# Side-chain preferences of a minibinder against a Lactobacillus Rgg protein

An asparagine on the target marked the meeting point of two binder helices, forming hydrogen bonds with one and lying against a phenylalanine of the other. The target was an HTH-type transcriptional regulator Rgg C-terminal domain-containing protein from Lactobacillus, and its partner was a 94-residue minibinder. Nothing was tested in the laboratory: all structures and effects on binding were computed.

Target sequence: MITESELSEKNKENQNLIADGLLELLNPDKSDQKIREEIKKKIFEIPKFNSTKFMLYCNSMRFYSSADNEAIVRKIIEKYQVRESMLVKKSLFSLAINVLVLSIEENKFENIDFANKVPTNPDIFFYKSAMTFFTYFIQYKKNQDKSALQYCDTIIKSFCLVGMPEYGEELQKFKDKYK

Starting binder sequence: FFLVFNFLLQVKIFEDLVPYLDEEELELYEEFKFAARQIIYYIKKKEGEDTDSVDTDGIDLNMTEEEMREVLVRFFALFEFLLKKMEKVDKEQQ

The predicted pose of the binder on its target:
Amino acid sequence: MITESELSEKNKENQNLIADGLLELLNPDKSDQKIREEIKKKIFEIPKFNSTKFMLYCNSMRFYSSADNEAIVRKIIEKYQVRESMLVKKSLFSLAINVLVLSIEENKFENIDFANKVPTNPDIFFYKSAMTFFTYFIQYKKNQDKSALQYCDTIIKSFCLVGMPEYGEELQKFKDKYK
Amino acid sequence: FFLVFNFLLQVKIFEDLVPYLDEEELELYEEFKFAARQIIYYIKKKEGEDTDSVDTDGIDLNMTEEEMREVLVRFFALFEFLLKKMEKVDKEQQ
């Protein structure tokens, strides 16, 4: 029987560990592979994709290779797409978007195919739009398809028009940097 | 970009939760969003990115690493609270 005190203690340890991991990423003078390996170990030890695993993994994806992230996220999506709460759906989209972003930043586009694997409904319009942006961006990079880039511009404009300018601005900066 | 956008995605998860929050919980949600803005600003500064798009109202623009560590820990505590609240709300909606 796990007490609430024991769960709270583990959660605080995880929160501290992720904070230390993120700060290590931002301070190259403090490279510490022990923090990265400890985080990856804790994520591996969680058998089910729950809120704790999501919090740890989504904030640690930079510690994995792009190939590892793709494999991990594909397995999670395949296992949990049948019956979905809204939190699970948003979590799956968030992970898929992160894989796409990291793949673009690393200029590695092989075998990425999430576009139709996460269940959709109208309540997740934001996440679907963001994933569609990165999907078309990859199509543009792979095929030099200028129509795909124009679709990316349309999504940016839509975010700005519907009152989400901070998301549109970040996507615009991303597009300009990597196109 | 990855780190910044990832924090934006994490904040976005809970927008639909707001109608189900009582007054105290709503203050925690606002604190969560404020922590995210502080973290995003810090990351952009460290990565040499343009910070003009960040609303800096109320933000300490010269946070030390230890001060940011405290903000990060608070953010993840609030994130975990909101995740648990959303799990409960999702179950009640069945």
């Amino acid at each position: 029987m796990i007490t609430e005190s024991e769960l709270s203690e583990k959660n605080k340890e995880n929160q501290n560990l992720i904070a230390d991991g993120l700060l290590e990423l931002l301070n190259p003078d403090k490279s510490d592979q022990k923090i990265r390996e400890e985080i990856k170990k804790k994520i591996f030890e969680i058998p089910k994709f729950n809120s704790t695993k999501f919090m740890l993994y989504c904030n640690s994806m930079r510690f994995y290779s792009s190939a590892d992230n793709e494999a991990i996220v594909r397995k999670i999506i395949e296992k949990y797409q049948v019956r979905e709460s809204m939190l699970v759906k948003k979590s799956l989209f968030s992970l898929a978007i992160n894989v796409l972003v990291l793949s673009i930043e690393e200029n590695k586009f092989e075998n990425i195919d999430f576009a139709n694997k996460v269940p959709t409904n109208p309540d997740i319009f934001f996440y679907k739009s963001a994933m569609t942006f990165f999907t078309y961006f990859i199509q543009y990079k792979k095929n030099q398809d200028k129509s795909a880039l124009q679709y990316c511009d349309t999504i940016i404009k839509s975010f700005c028009l519907v009152g989400m300018p901070e998301y549109g601005e970040e996507l615009q900066k991303f597009k300009d940097k990597y196109k | 970009f990855f780190l910044v956008f990832n924090f934006l995605l994490q904040v976005k998860i809970f927008e639909d939760l707001v109608p189900y929050l009582d007054e105290e919980e709503l203050e925690l949600y606002e604190e969560f969003k404020f922590a995210a803005r502080q973290i995003i600003y810090y990351i952009k500064k460290k990565e040499g990115e343009d910070t003009d798009s960040v609303d800096t109202d109320g933000i300490d623009l010269n946070m030390t690493e230890e001060e940011m560590r405290e903000v990060l820990v608070r953010f993840f505590a609030l994130f975990e609270f909101l995740l648990k609240k959303m799990e409960k709300v999702d179950k009640e909606q069945q």

Binder helices 1 and 3 formed most of the interface, with helix 2 and the following loop at its edge. Each design added mutations to the incumbent, the best binder up to that point.

## Helix 3 and the start of helix 1

The first design, R to H at position 69 with D to E at position 90, left predicted affinity about the same. Histidine replaced the salt bridge to target D20 with a hydrogen bond and added packing against target N16 and A19, perhaps an even trade. Binder E90 kept a hydrogen bond to the backbone of target L87 and also reached target S85 and M86. Neither mutation was retained.

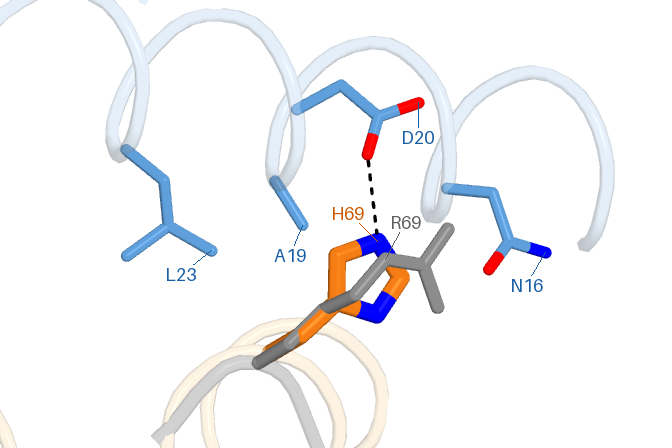
R to H at position 69, with the old side chain in gray, the new one in orange, and target N16, A19, D20 and L23 in blue. Each close-up shows one of several predicted models, with close polar atoms joined by dashes; the text goes by what most predictions agree on, which may be fewer bonds.

With F to L at position 2 and E to A at position 65, computed binding was essentially unchanged, and the incumbent stayed. Leucine still lay against target R62, N98, V101 and L102, although the backbone hydrogen bond to target E105 disappeared. Alanine gave up a hydrogen bond to target N27 and most contact with target L23, suggesting that these were dispensable.

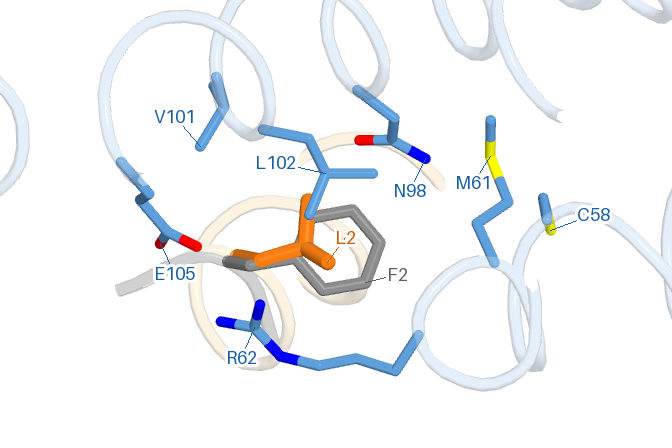
F to L at position 2, among target R62, N98, V101, L102 and E105.

Combining V to L at position 73 with A to L at position 77 produced a near tie, and the pair was set aside. Binder L73 extended its contacts from target N16 to Q15 and A19, while position 77 still only grazed target Q15. Binder F7 and F76 lost contact with target L22, possibly offsetting the gain.

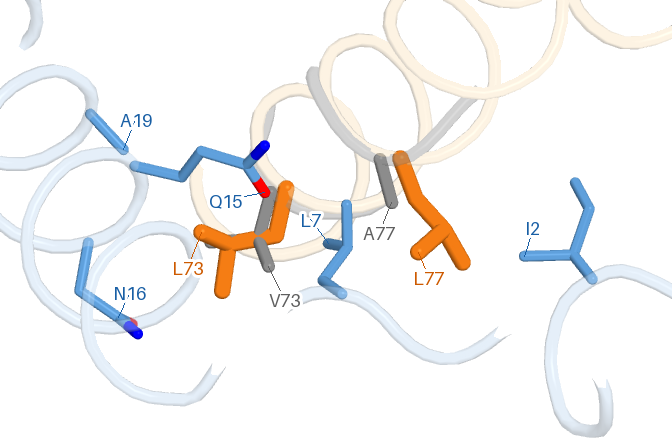
V to L at position 73 and A to L at position 77, near target Q15, N16 and A19.

E to S at position 65 and F to W at position 76 decreased predicted affinity. Tryptophan kept the phenylalanine's contacts with target Q15, I18 and N59 but lost L22 and M55. Serine shed much the same contacts as alanine had, so a poor fit of the larger ring was the likelier cause.

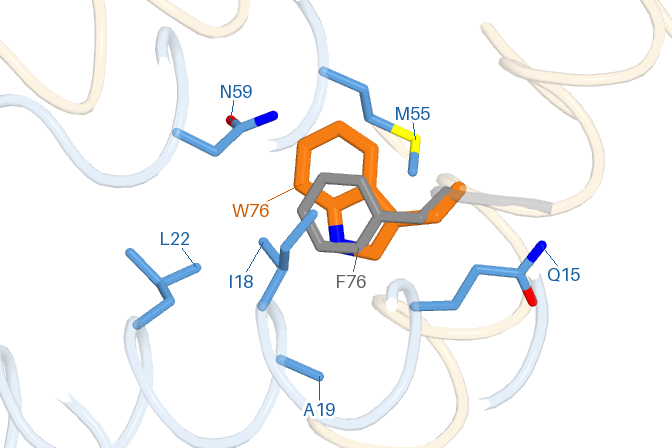
F to W at position 76, with target Q15, I18, L22, M55 and N59.

## The length of helix 1

A design carrying L to Y at position 3 and I to L at position 13 was inferior by the score. Position 3, previously marginal, now pressed against target L22, L25 and R62 and hydrogen-bonded to the backbone of target N59. Position 13 exchanged target F54 for L87, and binder Q10 lost its packing against target C58.

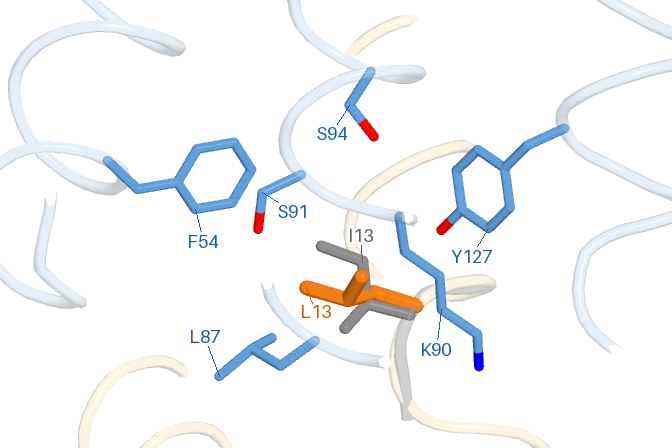
I to L at position 13, beside target F54, L87, K90 and Y127.

When I to L at position 13 was paired instead with M to L at position 86, computed binding held roughly level and the incumbent remained. Binder L13 made the same exchange, while binder L86 kept target L87 but lost target M86 and K90. The comparison pointed to tyrosine as the earlier liability, despite its added contacts, although it was never tested alone.

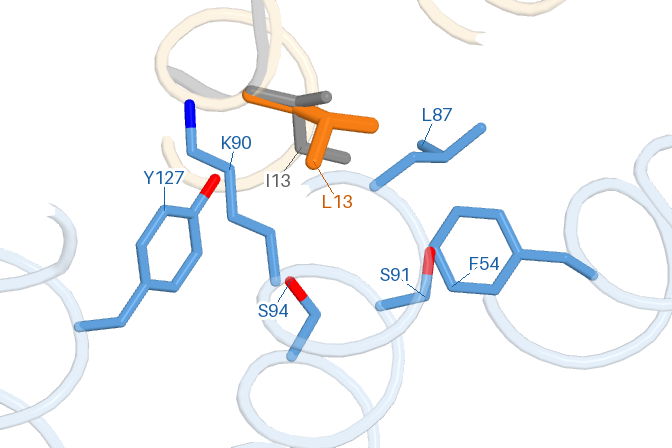
I to L at position 13, with target F54, L87, K90 and S94.

After F to I at position 2 and Q to E at position 10, computed binding went down. Isoleucine preserved the packing partners of phenylalanine, as leucine had. Glutamate kept the hydrogen bond to target N59, but both it and binder N6 lost their contacts with target C58. A charge in this neutral polar cluster may have been costly, though isoleucine's branching could also have contributed.

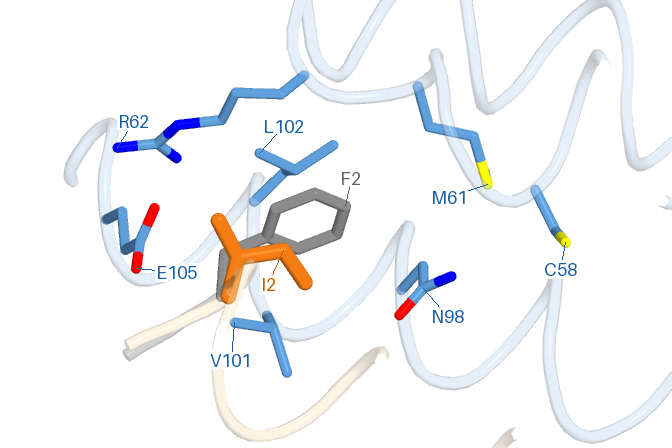
F to I at position 2, among target R62, N98, V101, L102 and E105.

## Helix 3 against the target's D20 to L26 stretch

E to V at position 47 with R to E at position 69 lowered predicted affinity. Position 47 scarcely met target L26 in either form. At position 69, the salt bridge to target D20 became a pairing of negative charges, a plausible penalty that histidine had avoided.

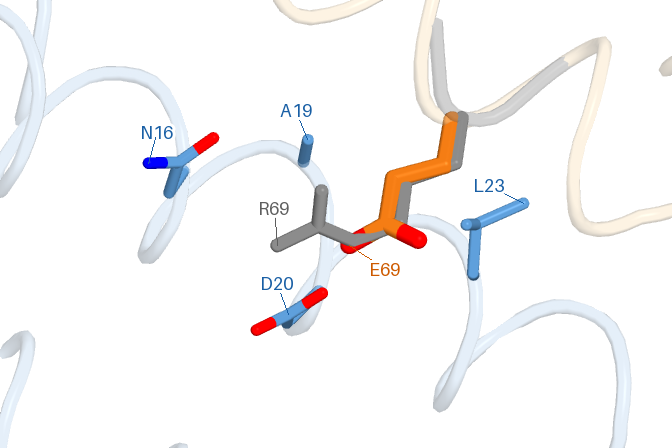
R to E at position 69, facing target N16, A19, D20 and L23.

The design with L to M at both positions 72 and 83 was superior by the score and became the incumbent. Binder M72 added target L22 to its contacts with A19 and L23, while binder M83 stayed against target S51 and L87. Binder K46 and E47 also settled against target L26. The longer, flexible methionine may have fitted this hydrophobic surface better, but the two mutations were not separated.

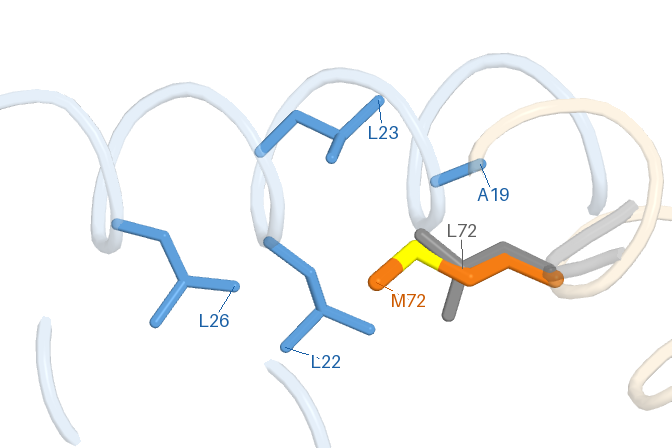
L to M at position 72, with target A19, L22, L23 and L26.

## The polar centre and the charged rim

F to K at position 2 together with N to W at position 6 sharply decreased predicted affinity. Lysine left the patch around target V101 and L102 and touched only target E105. Tryptophan lay against target C58, N59 and N98 without any of the asparagine's hydrogen bonds. Binder F1 and F5 also lost packing, suggesting that the start of helix 1 had been unseated.

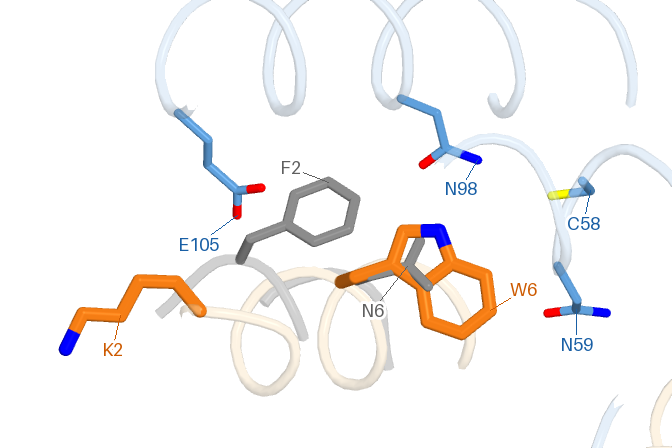
F to K at position 2 and N to W at position 6, with the old binder overlaid on the new pose, near target C58, N59, N98 and E105.

With K to Y at position 44 and D to S at position 52, computed binding went up, and both mutations joined the methionines in the incumbent. Lysine had formed a salt bridge with target E170 but sat near the like charge of target K173. Tyrosine packed against and hydrogen-bonded to both, plausibly suiting this mixed-charge surface. Binder E49 gained a salt bridge to target K177, while helix 1 lost contacts with target Y127. Position 52 had no stable contact before or after, though removing its charge may have mattered.

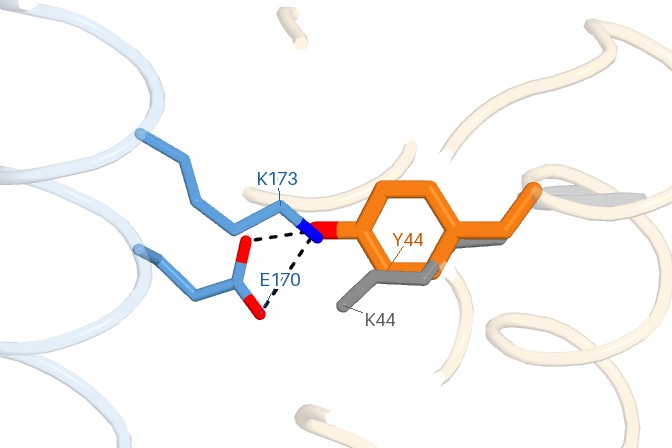
K to Y at position 44, beside target E170 and K173.

## The packing surfaces and their polar neighbours

F to L at position 76 and E to M at position 80 gave a design inferior by the score. Leucine no longer reached target L22 or N59, and methionine traded a hydrogen bond with target Q15 for packing against target S51 and T52. Both replacements of binder F76 had thus lost target L22, consistent with a preference for phenylalanine's shape.

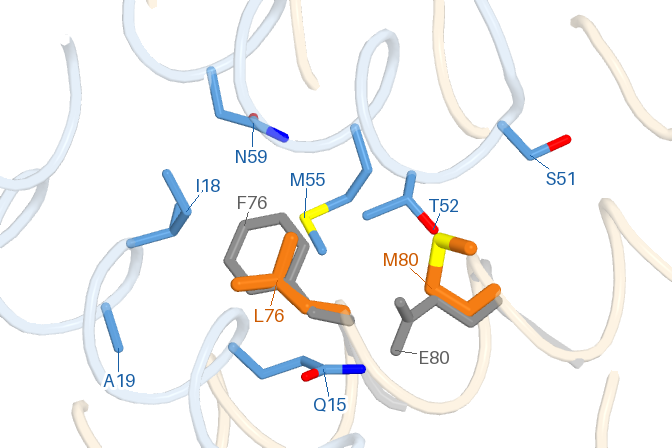
F to L at position 76 and E to M at position 80, with target Q15, I18, S51, T52, M55 and N59.

Following I to A at position 13 and Y to M at position 42, computed binding fell steeply. Alanine still made backbone hydrogen bonds but lost the packing against target F54 and K90, and methionine lost the tyrosine's contact with target L26. Since leucine had been tolerated in one design, position 13 may have needed hydrophobic bulk, although position 42 could have shared the cost.

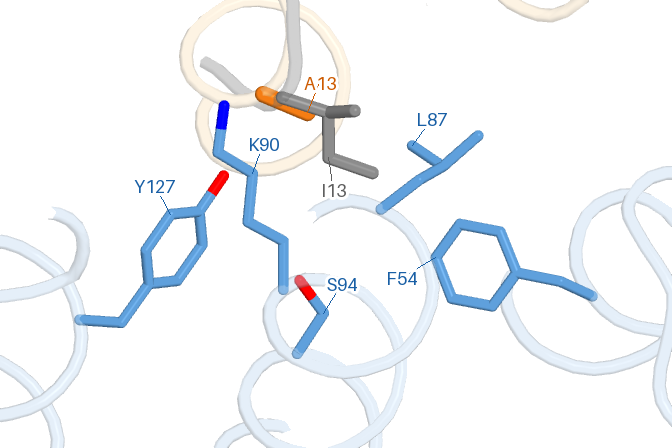
I to A at position 13, with target F54, K90 and Y127.

F to W at position 5 with D to S at position 50 reduced predicted affinity. Tryptophan kept target I97 but lost F134 and L171, as though too large to sit where phenylalanine had. Position 50 also lost its backbone hydrogen bond to target K173.

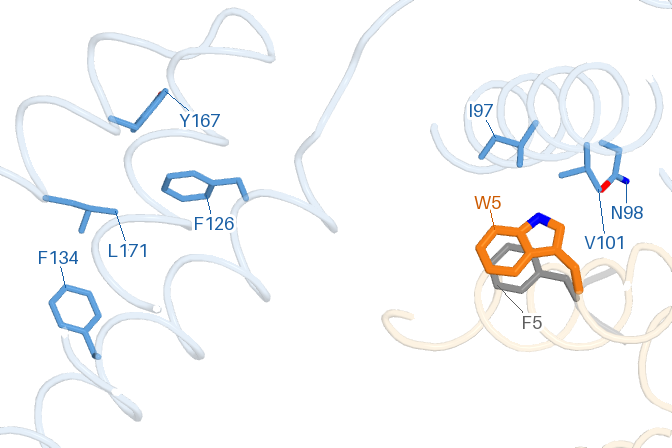
F to W at position 5, among target I97, F134 and L171.

The design with N to H at position 6 and E to F at position 24 was far inferior by the score. Histidine still hydrogen-bonded to target N59 and N98, but no longer to the backbone of target C58, and binder F7, L9 and Q10 each lost packing. Position 24 had no stable target contact in either form. Like tryptophan, histidine may have crowded a site suited to asparagine, though an effect of F24 on the binder itself was not excluded.

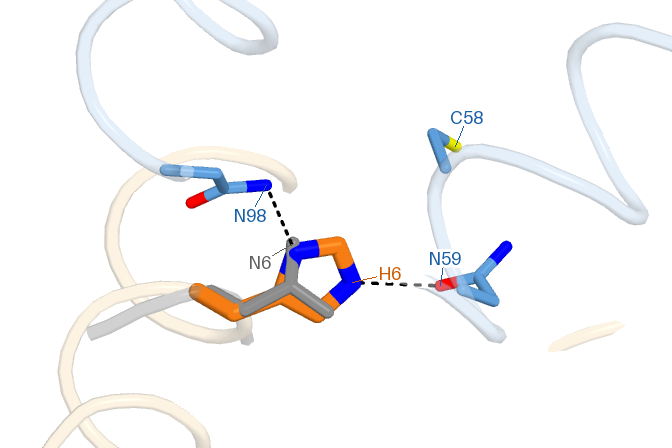
N to H at position 6, with target C58, N59 and N98.

Y to K at position 44 and M to L at position 83, both reversions, greatly decreased predicted affinity. Lysine regained its salt bridge to target E170 and its proximity to target K173, while binder E49 lost its bridge to target K177. Leucine kept target S51 and L87 and added F54. The contacts implicated position 44 more than 83 but did not explain the size of the decline.

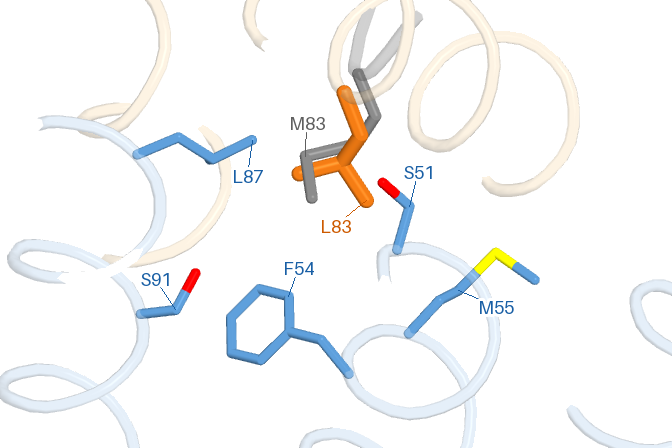
M to L at position 83, with target S51, F54, M55 and L87.

## The interface as a whole

The best design carried L to M at positions 72 and 83, K to Y at position 44 and D to S at position 52. It was far superior to the start by the score, and its interface was predicted with confidence.

Final binder sequence: FFLVFNFLLQVKIFEDLVPYLDEEELELYEEFKFAARQIIYYIYKKEGEDTSSVDTDGIDLNMTEEEMREVMVRFFALFEFLMKKMEKVDKEQQ

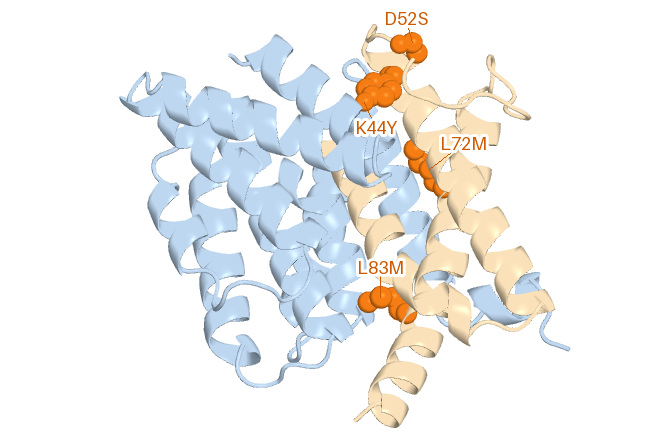
The final complex, with the target in pale blue, the binder in pale orange and the mutated side chains as orange spheres.

Because mutations came in pairs, preferences at single positions remained inferences. On binder helix 1, the predictions favored a hydrophobic residue at position 2, phenylalanine at 5, a bulky aliphatic residue at 13, and the neutral amides N6 and Q10 facing target C58 and N59. On helix 3, they favored phenylalanine at 76, the methionine pair at 72 and 83, and arginine or histidine at 69 opposite target D20. At the rim, they favored tyrosine at 44 against target E170 and K173. They disfavored larger rings at binder positions 5 and 76, rings at 3 and 6, alanine at 13, charges at 2 and 10, and like charges facing each other across the interface.